Changing a nanobody against a Streptomyces STAS domain

The target was a STAS domain-containing protein from Streptomyces, possibly one domain of it: MNTQPSARVHSYEERGTFVVVVSGEFDMEEQELLLAAWGEAERRNLPVTAVDLSGVTFGDSSFIHGLSQGWLRHRDSGRKLVLAGPLHPRLEMLLDLTGVLEHFDTVASLADALTDSPEEPAG

The starting binder was a nanobody of 121 residues: EVQLVESGGGLVQAGGSLRLSCAASGRTSSILVMGWFRQAPGKERTFVARITWDSGSPYYADSVKGRFTISRDNAKNTVYLQMNSLKPEDTAIYYCAALSQEGLYYLELYWGQGTQVTVSS

Computed backbone of the complex, before any changes:
Amino acid sequence: MNTQPSARVHSYEERGTFVVVVSGEFDMEEQELLLAAWGEAERRNLPVTAVDLSGVTFGDSSFIHGLSQGWLRHRDSGRKLVLAGPLHPRLEMLLDLTGVLEHFDTVASLADALTDSPEEPAG
Amino acid sequence: EVQLVESGGGLVQAGGSLRLSCAASGRTSSILVMGWFRQAPGKERTFVARITWDSGSPYYADSVKGRFTISRDNAKNTVYLQMNSLKPEDTAIYYCAALSQEGLYYLELYWGQGTQVTVSS
């Protein structure tokens, strides 16, 4: 019996960066959680959003779509979206094979993302 | 339910060329992307190249750009990796991968058994 959701998304602000933490097995039900986090990022209008994917153990096409929507929203508003690892190897291979990683700035950890001050707005 | 079989590996001198093939069989109608990864001894498996199945749009890791060419033959359900100007650091087991959409939001990643490429100086 499954008593917990397959994935969790929560967010907070730290040092002027909006942080989105994703963990677990991500599927269609969890897509709306990620989309809601992008909406909150827009409302806060911070120059950088860091999405911590180190806790993600599974992702499917809905996860890929959710990340792509985040990228589009940040690009369209001139804000930067950064992926923080380390990525689970299977997730990294999925993101490589789908071409998603080529669109994102990726850093080795959330800590690295928080030490990157917003030097330049995304164009 | 998709099977991938690589072939074409072998021993080659630096500067030489090899052509890898990967034939897909089984339920191949939902393949979206095929590609190649490689694993050097003691290292993690790393991305080499991919090709989208419908459009044939290729993409390469920086380390192989300009030297490797990926192509496909949809009629044979086969992807090819032409490897030119080979270097000893290209030595690895090369794995074929296929990404298949098996439901509206369900993706499945299939792997071959790998083929050894050894580049000697």

The site was largely helical, with hydrophobic target residues M93, L94 and L97 among charged R90, D96 and E102. Binder V33, R50 and L99 gathered on target L97, while framework residues covered target M93 and D96. The binder's third binding loop, CDR3, also reached target M28, D60 and S61.

Numbering is sequential along each chain, with no antibody scheme. Every structure and binding outcome here was computed, not measured. Each design was made from the best so far, called the parent sequence, and only improvements were carried forward.

The L109D variant was a weaker predicted binder than the parent sequence. Binder L109, in CDR3, had only grazed target R90 and L97. Aspartate might seem a natural partner for that arginine, but the design had no reliable pose. Its short side chain may have put charge near hydrophobic surface without reaching a partner.

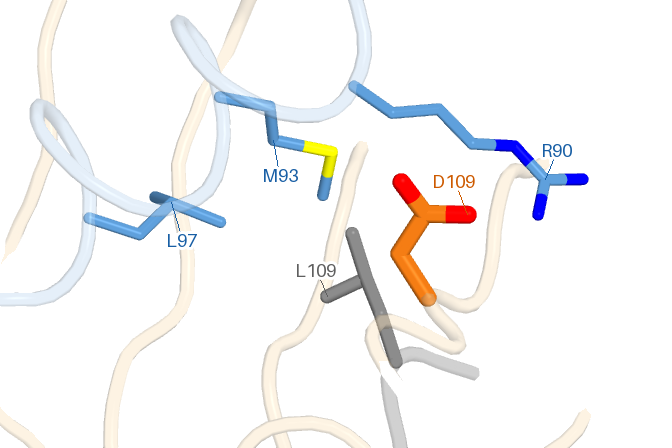
L109D is shown near target R90, M93 and L97, with the old side chain gray, the new one orange and target residues blue. In every panel, a dashed line is a polar contact in that particular model; the text follows the consensus of the predictions, so the two can differ.

When A98L was applied, predicted binding stayed about the same. This CDR3 alanine had brushed target L97, and leucine found no lasting contact. The extra hydrophobic bulk apparently had nothing on the target to rest against.

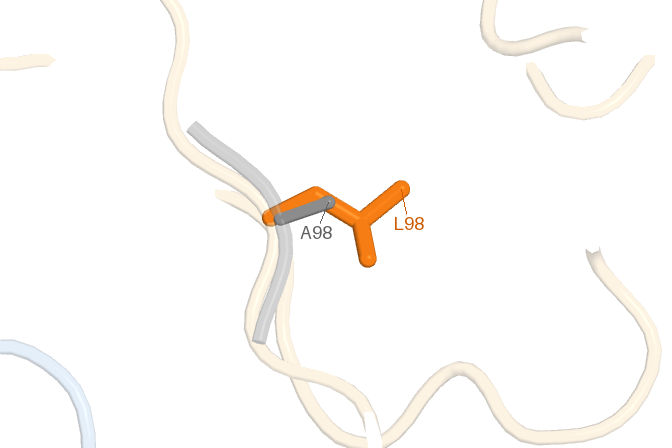
A98L is shown with no target residue near enough to draw.

G35W with L107K was likely a setback. Binder G35, in CDR1, had lain just within reach of target L97, and binder L107, in CDR3, had rested on target D60 and S61. The design could not be placed with confidence. Tryptophan may have crowded a space fitted to glycine, or charged lysine may have replaced the leucine's packing poorly.

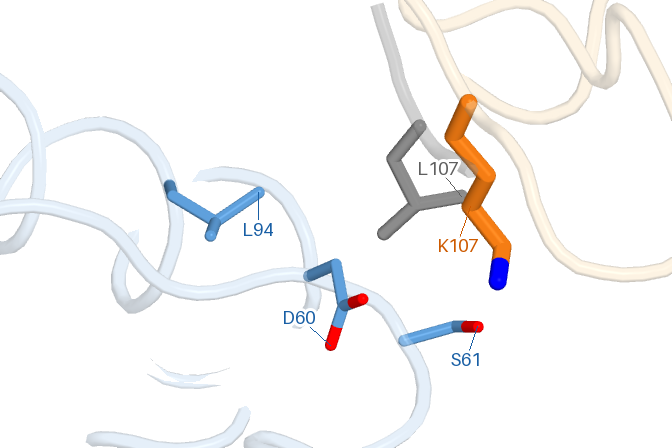
L107K is laid onto the parent's pose beside target D60, S61 and L94.

The prediction was that L109R weakened binding. The leucine's light contacts with target R90 and L97 gave way to an uncertain pose. Repulsion from target R90 was plausible, but since aspartate had also fared badly here, the sign of the charge could not be the whole explanation.

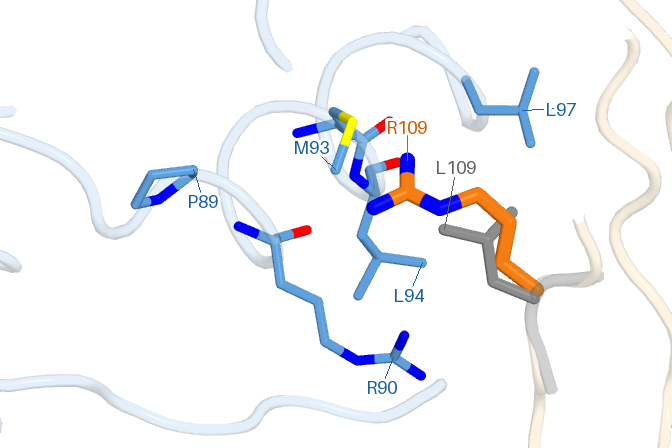
L109R is laid onto the parent's pose near target R90, M93 and L97.

With R50H, Y59R and E108P in place, modelled binding was weaker than for the parent sequence. In CDR2, binder R50 had hydrogen-bonded to the target's D96 backbone, leaned on its L97 and formed a salt bridge with its E102. Binder Y59 had also touched that glutamate, while E108 in CDR3 had skimmed target R90. No dependable pose emerged. Shorter, mostly neutral histidine probably could not keep the salt bridge, though any of the changes could have been responsible.

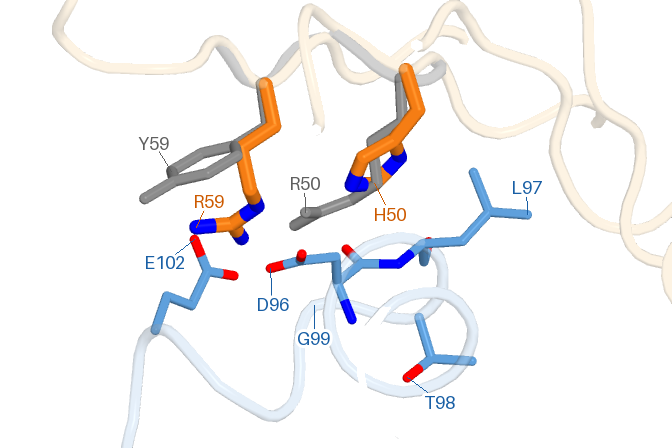
R50H and Y59R are overlaid on the parent's pose near target D96, L97 and E102.

The variant with R50T and Y105P was expected to bind more weakly than the parent sequence. Besides removing the same arginine, it replaced a CDR3 tyrosine that had lain against target M28 and hydrogen-bonded through its backbone to target S61. Proline restricts the backbone and lacks an amide hydrogen, so it may have disrupted that bond, but the pose was too uncertain to tell.

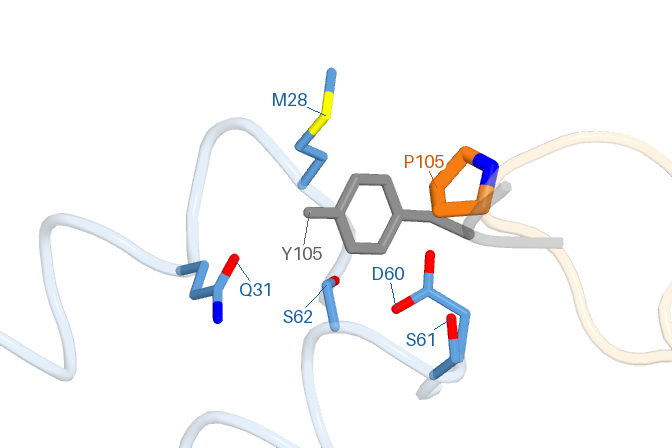
Y105P is overlaid on the parent's pose near target M28, D60 and S61.

When Y105T was applied, binding was predicted to strengthen. Threonine kept the contact with target M28 and the bond to target S61. It added packing and a hydrogen bond with target D60, plus a backbone-to-backbone bond with S61. A short side chain bearing a hydroxyl seemed to let CDR3 settle closer to this polar patch. This design became the parent sequence.

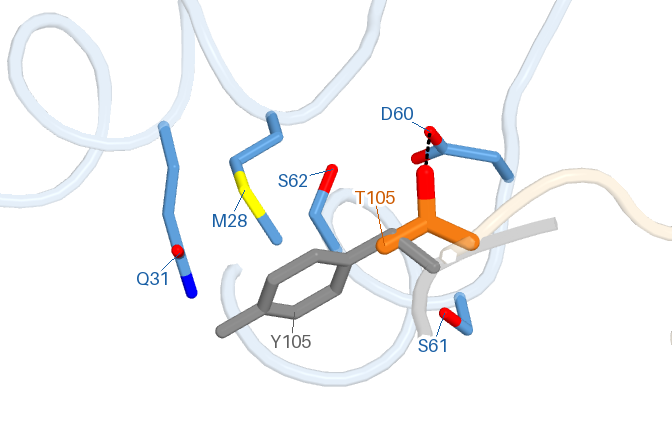
Y105T is shown beside target M28, D60 and S61.

Together, G35W, R50L and L104W were likely a large setback. Binder G35 had sat near target L97, and binder L104, in CDR3, against target M28. Both became bulky tryptophans, while leucine could not reproduce binder R50's polar bonds to target D96 and E102. With no credible pose, crowding and lost bonds both remained possible causes.

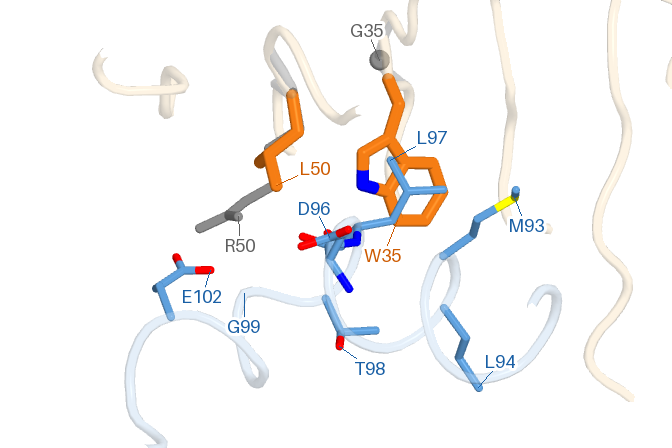
R50L and G35W are laid onto the parent's pose near target D96, L97 and E102.

The prediction was that G35A with R50E greatly weakened binding. Alanine added only a methyl group near target L97, whereas glutamate reversed the charge that had paired with target E102. Repulsion from that residue and target D96 was a reasonable suspicion, but the pose was unresolved and neither change was tried alone.

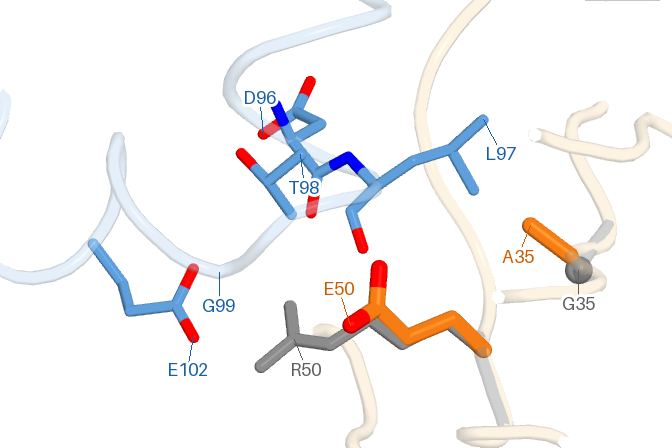
R50E and G35A are laid onto the parent's pose near target D96, L97 and E102.

With T105S and Y106S in place, computed binding was stronger than for the parent sequence. Serine kept all of threonine's contacts with target M28, D60 and S61, suggesting that the methyl group was dispensable. Next door, binder Y106 had rested on target F58, whereas its replacement only grazed target D60. Binder L107 and L109 now met F58 instead, although L107 lost its packing against target S61. The smaller side chains may have let the loop repack, and both were carried forward.

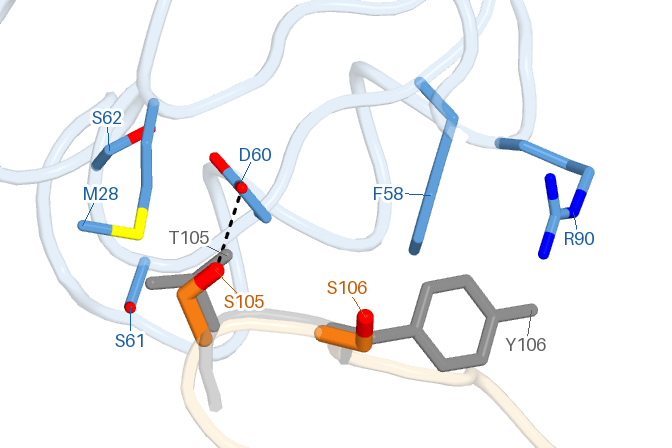
T105S and Y106S are shown near target M28, F58, D60 and S61.

The variant with Y59F, L99P and S106D was a weaker predicted binder than the parent sequence. Binder F59 still touched target E102, proline shifted position 99 in CDR3 from target L94 to L97, and binder D106 met target F58 as binder L107 left it. Binder S105, though unchanged, lost its hydrogen bond to target D60 and its backbone pairing with target S61. The rigid proline, or the new acid near D60, may have displaced the loop.

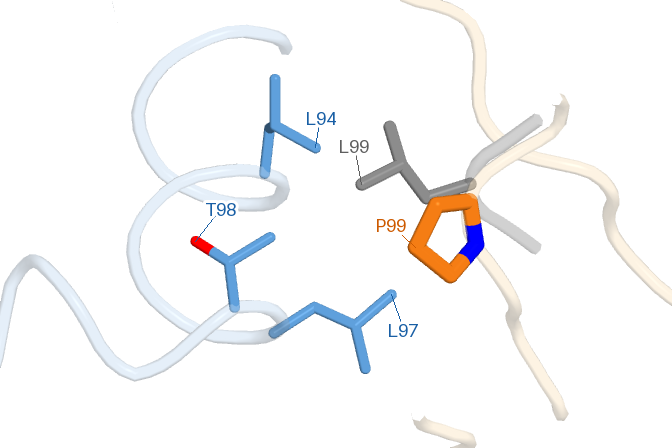
L99P is shown beside target L94, L97 and T98.

When R50K, L99F and L109V were applied, binding was predicted to weaken sharply. Binder L99 had packed against target L94, and binder L109 against target F58 and R90, so a larger ring and a shorter branch may have fitted badly. Lysine kept binder R50's charge but not the forked tip that suited bonding to target D96 and E102. No trustworthy pose was available to separate these effects.

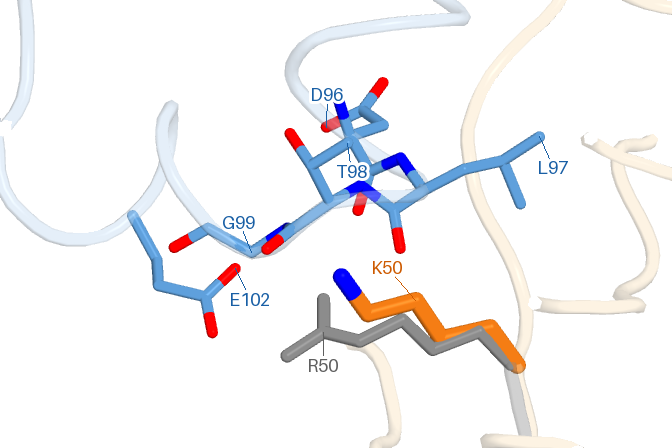
R50K is overlaid on the parent's pose near target D96, L97 and E102.

Together, V33S, R50S and L109E were likely an improvement. In CDR1, binder S33 traded valine's packing on target L97 for a hydrogen bond to its backbone. Binder S50 gave up the salt bridge with target E102 but bonded to the backbones of both target D96 and L97. Binder A97 and L99 gained contact with that leucine, and binder Y59 with target G99, as though the small serines allowed a closer approach.

Binder E109 packed against target R90 and M93 and formed a salt bridge with R90, perhaps reaching where the shorter aspartate could not. In exchange, binder E108 lost its own bridge to R90, binder F37 left target D96, and binder L107 left target F58. No single change could take the credit, and all three entered the parent sequence.

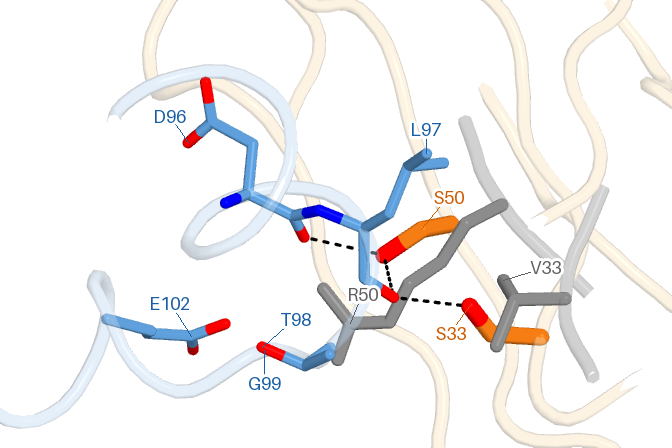
R50S and V33S are shown beside target D96, L97 and E102.

The prediction was that P58R with L107V weakened binding greatly. In CDR2, binder P58 had skimmed target E102, and arginine found no stable partner despite its opposite charge. Binder V107 kept the contact with target D60 and a backbone hydrogen bond to target R90, but lost leucine's packing on target S61 and L94. Binder S105 also lost contact with the target's M28, its bond to D60 and its backbone pairing with S61. The longer leucine may have braced this stretch of CDR3.

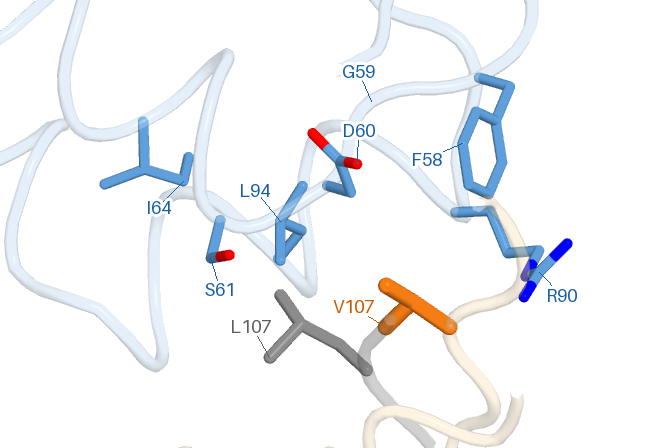
L107V is shown near target D60, S61, R90 and L94.

With S50P, Y59S and L104I in place, modelled binding was far weaker than for the parent sequence. Proline removed the serine that had bonded to the target's D96 and L97 backbone. Binder position 59 lost the ring that had covered target G99 and E102, and isoleucine altered the shape facing target M28. The design had no convincing pose, so the main cause stayed unclear.

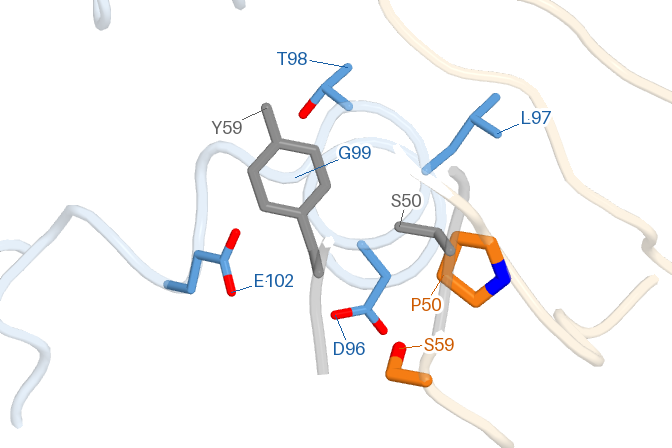
S50P and Y59S are shown near target D96, L97, G99 and E102.

The variant with S50R and L104A was expected to bind far more weakly than the parent sequence. Arginine recovered the salt bridge with target E102 but made neither of serine's bonds to the target backbone. Alanine lost target M28 and merely brushed target S61. Binder Y59, A97 and S105 also lost their packing on target G99, L97 and M28, respectively. The restored charge pair apparently could not offset a looser fit.

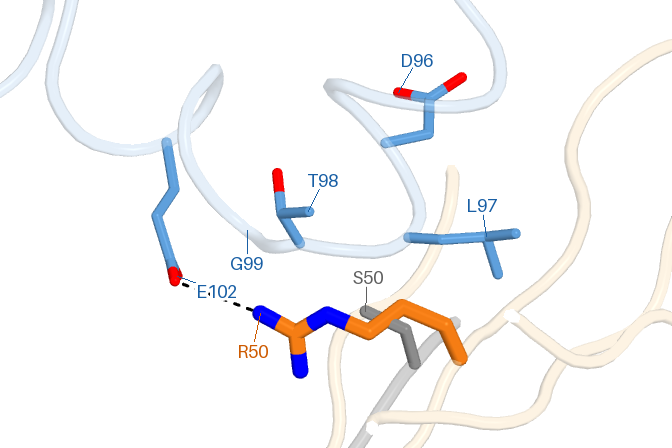
S50R is shown beside target D96, L97 and E102.

When S50L, P58N and S105N were applied, predicted binding fell steeply. Binder P58 had made only slight contact with target E102, but the two serines had hydrogen-bonded to target D96 and L97 and to target D60 and S61. Leucine's side chain cannot make such bonds, and asparagine has a different reach. Without a reliable pose, these explanations remained inferences.

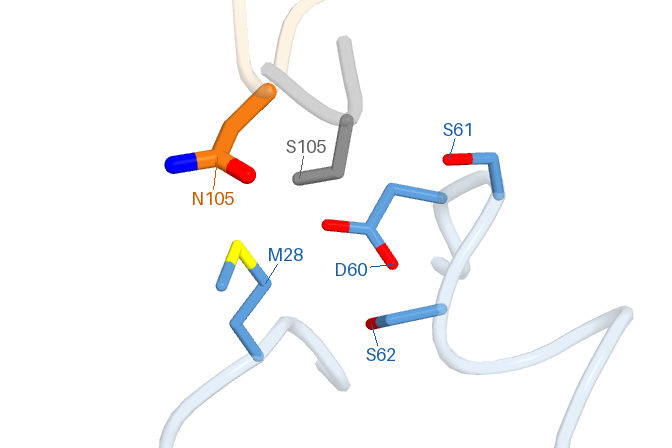
S105N is laid onto the parent's pose near target M28, D60 and S61.

The best design overall carried V33S, R50S, Y105S, Y106S and L109E. It was predicted to bind far better than the start, with moderate confidence in its modelled interface. Its sequence was: EVQLVESGGGLVQAGGSLRLSCAASGRTSSILSMGWFRQAPGKERTFVASITWDSGSPYYADSVKGRFTISRDNAKNTVYLQMNSLKPEDTAIYYCAALSQEGLSSLEEYWGQGTQVTVSS

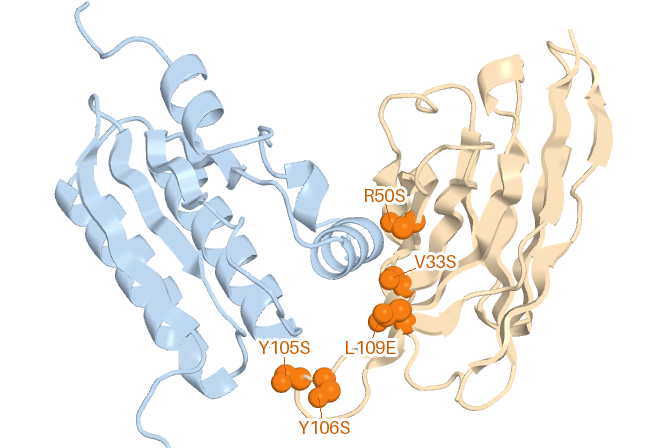
The final complex is shown with the target pale blue, the binder pale orange and side chains that differ from the start as orange spheres.

For this target, the predictions favored small hydrogen-bonding side chains around a hydrophobic core. Serines at binder positions 33 and 50 engaged the target backbone around L97, serine or threonine at 105 suited target D60 and S61, and glutamate at 109 paired with target R90. Binder F37, A97, L99, L107 and W111 covered target M93, L94 and L97, while binder L104 met target M28 and the ring of binder Y59 lay over target G99 and E102.

The predictions disfavored aspartate or arginine at binder position 109. On the less direct evidence of combined changes, they also argued against tryptophan at 35, prolines in the contacting loops, shortening L104 or L107, and replacing S50 with anything larger.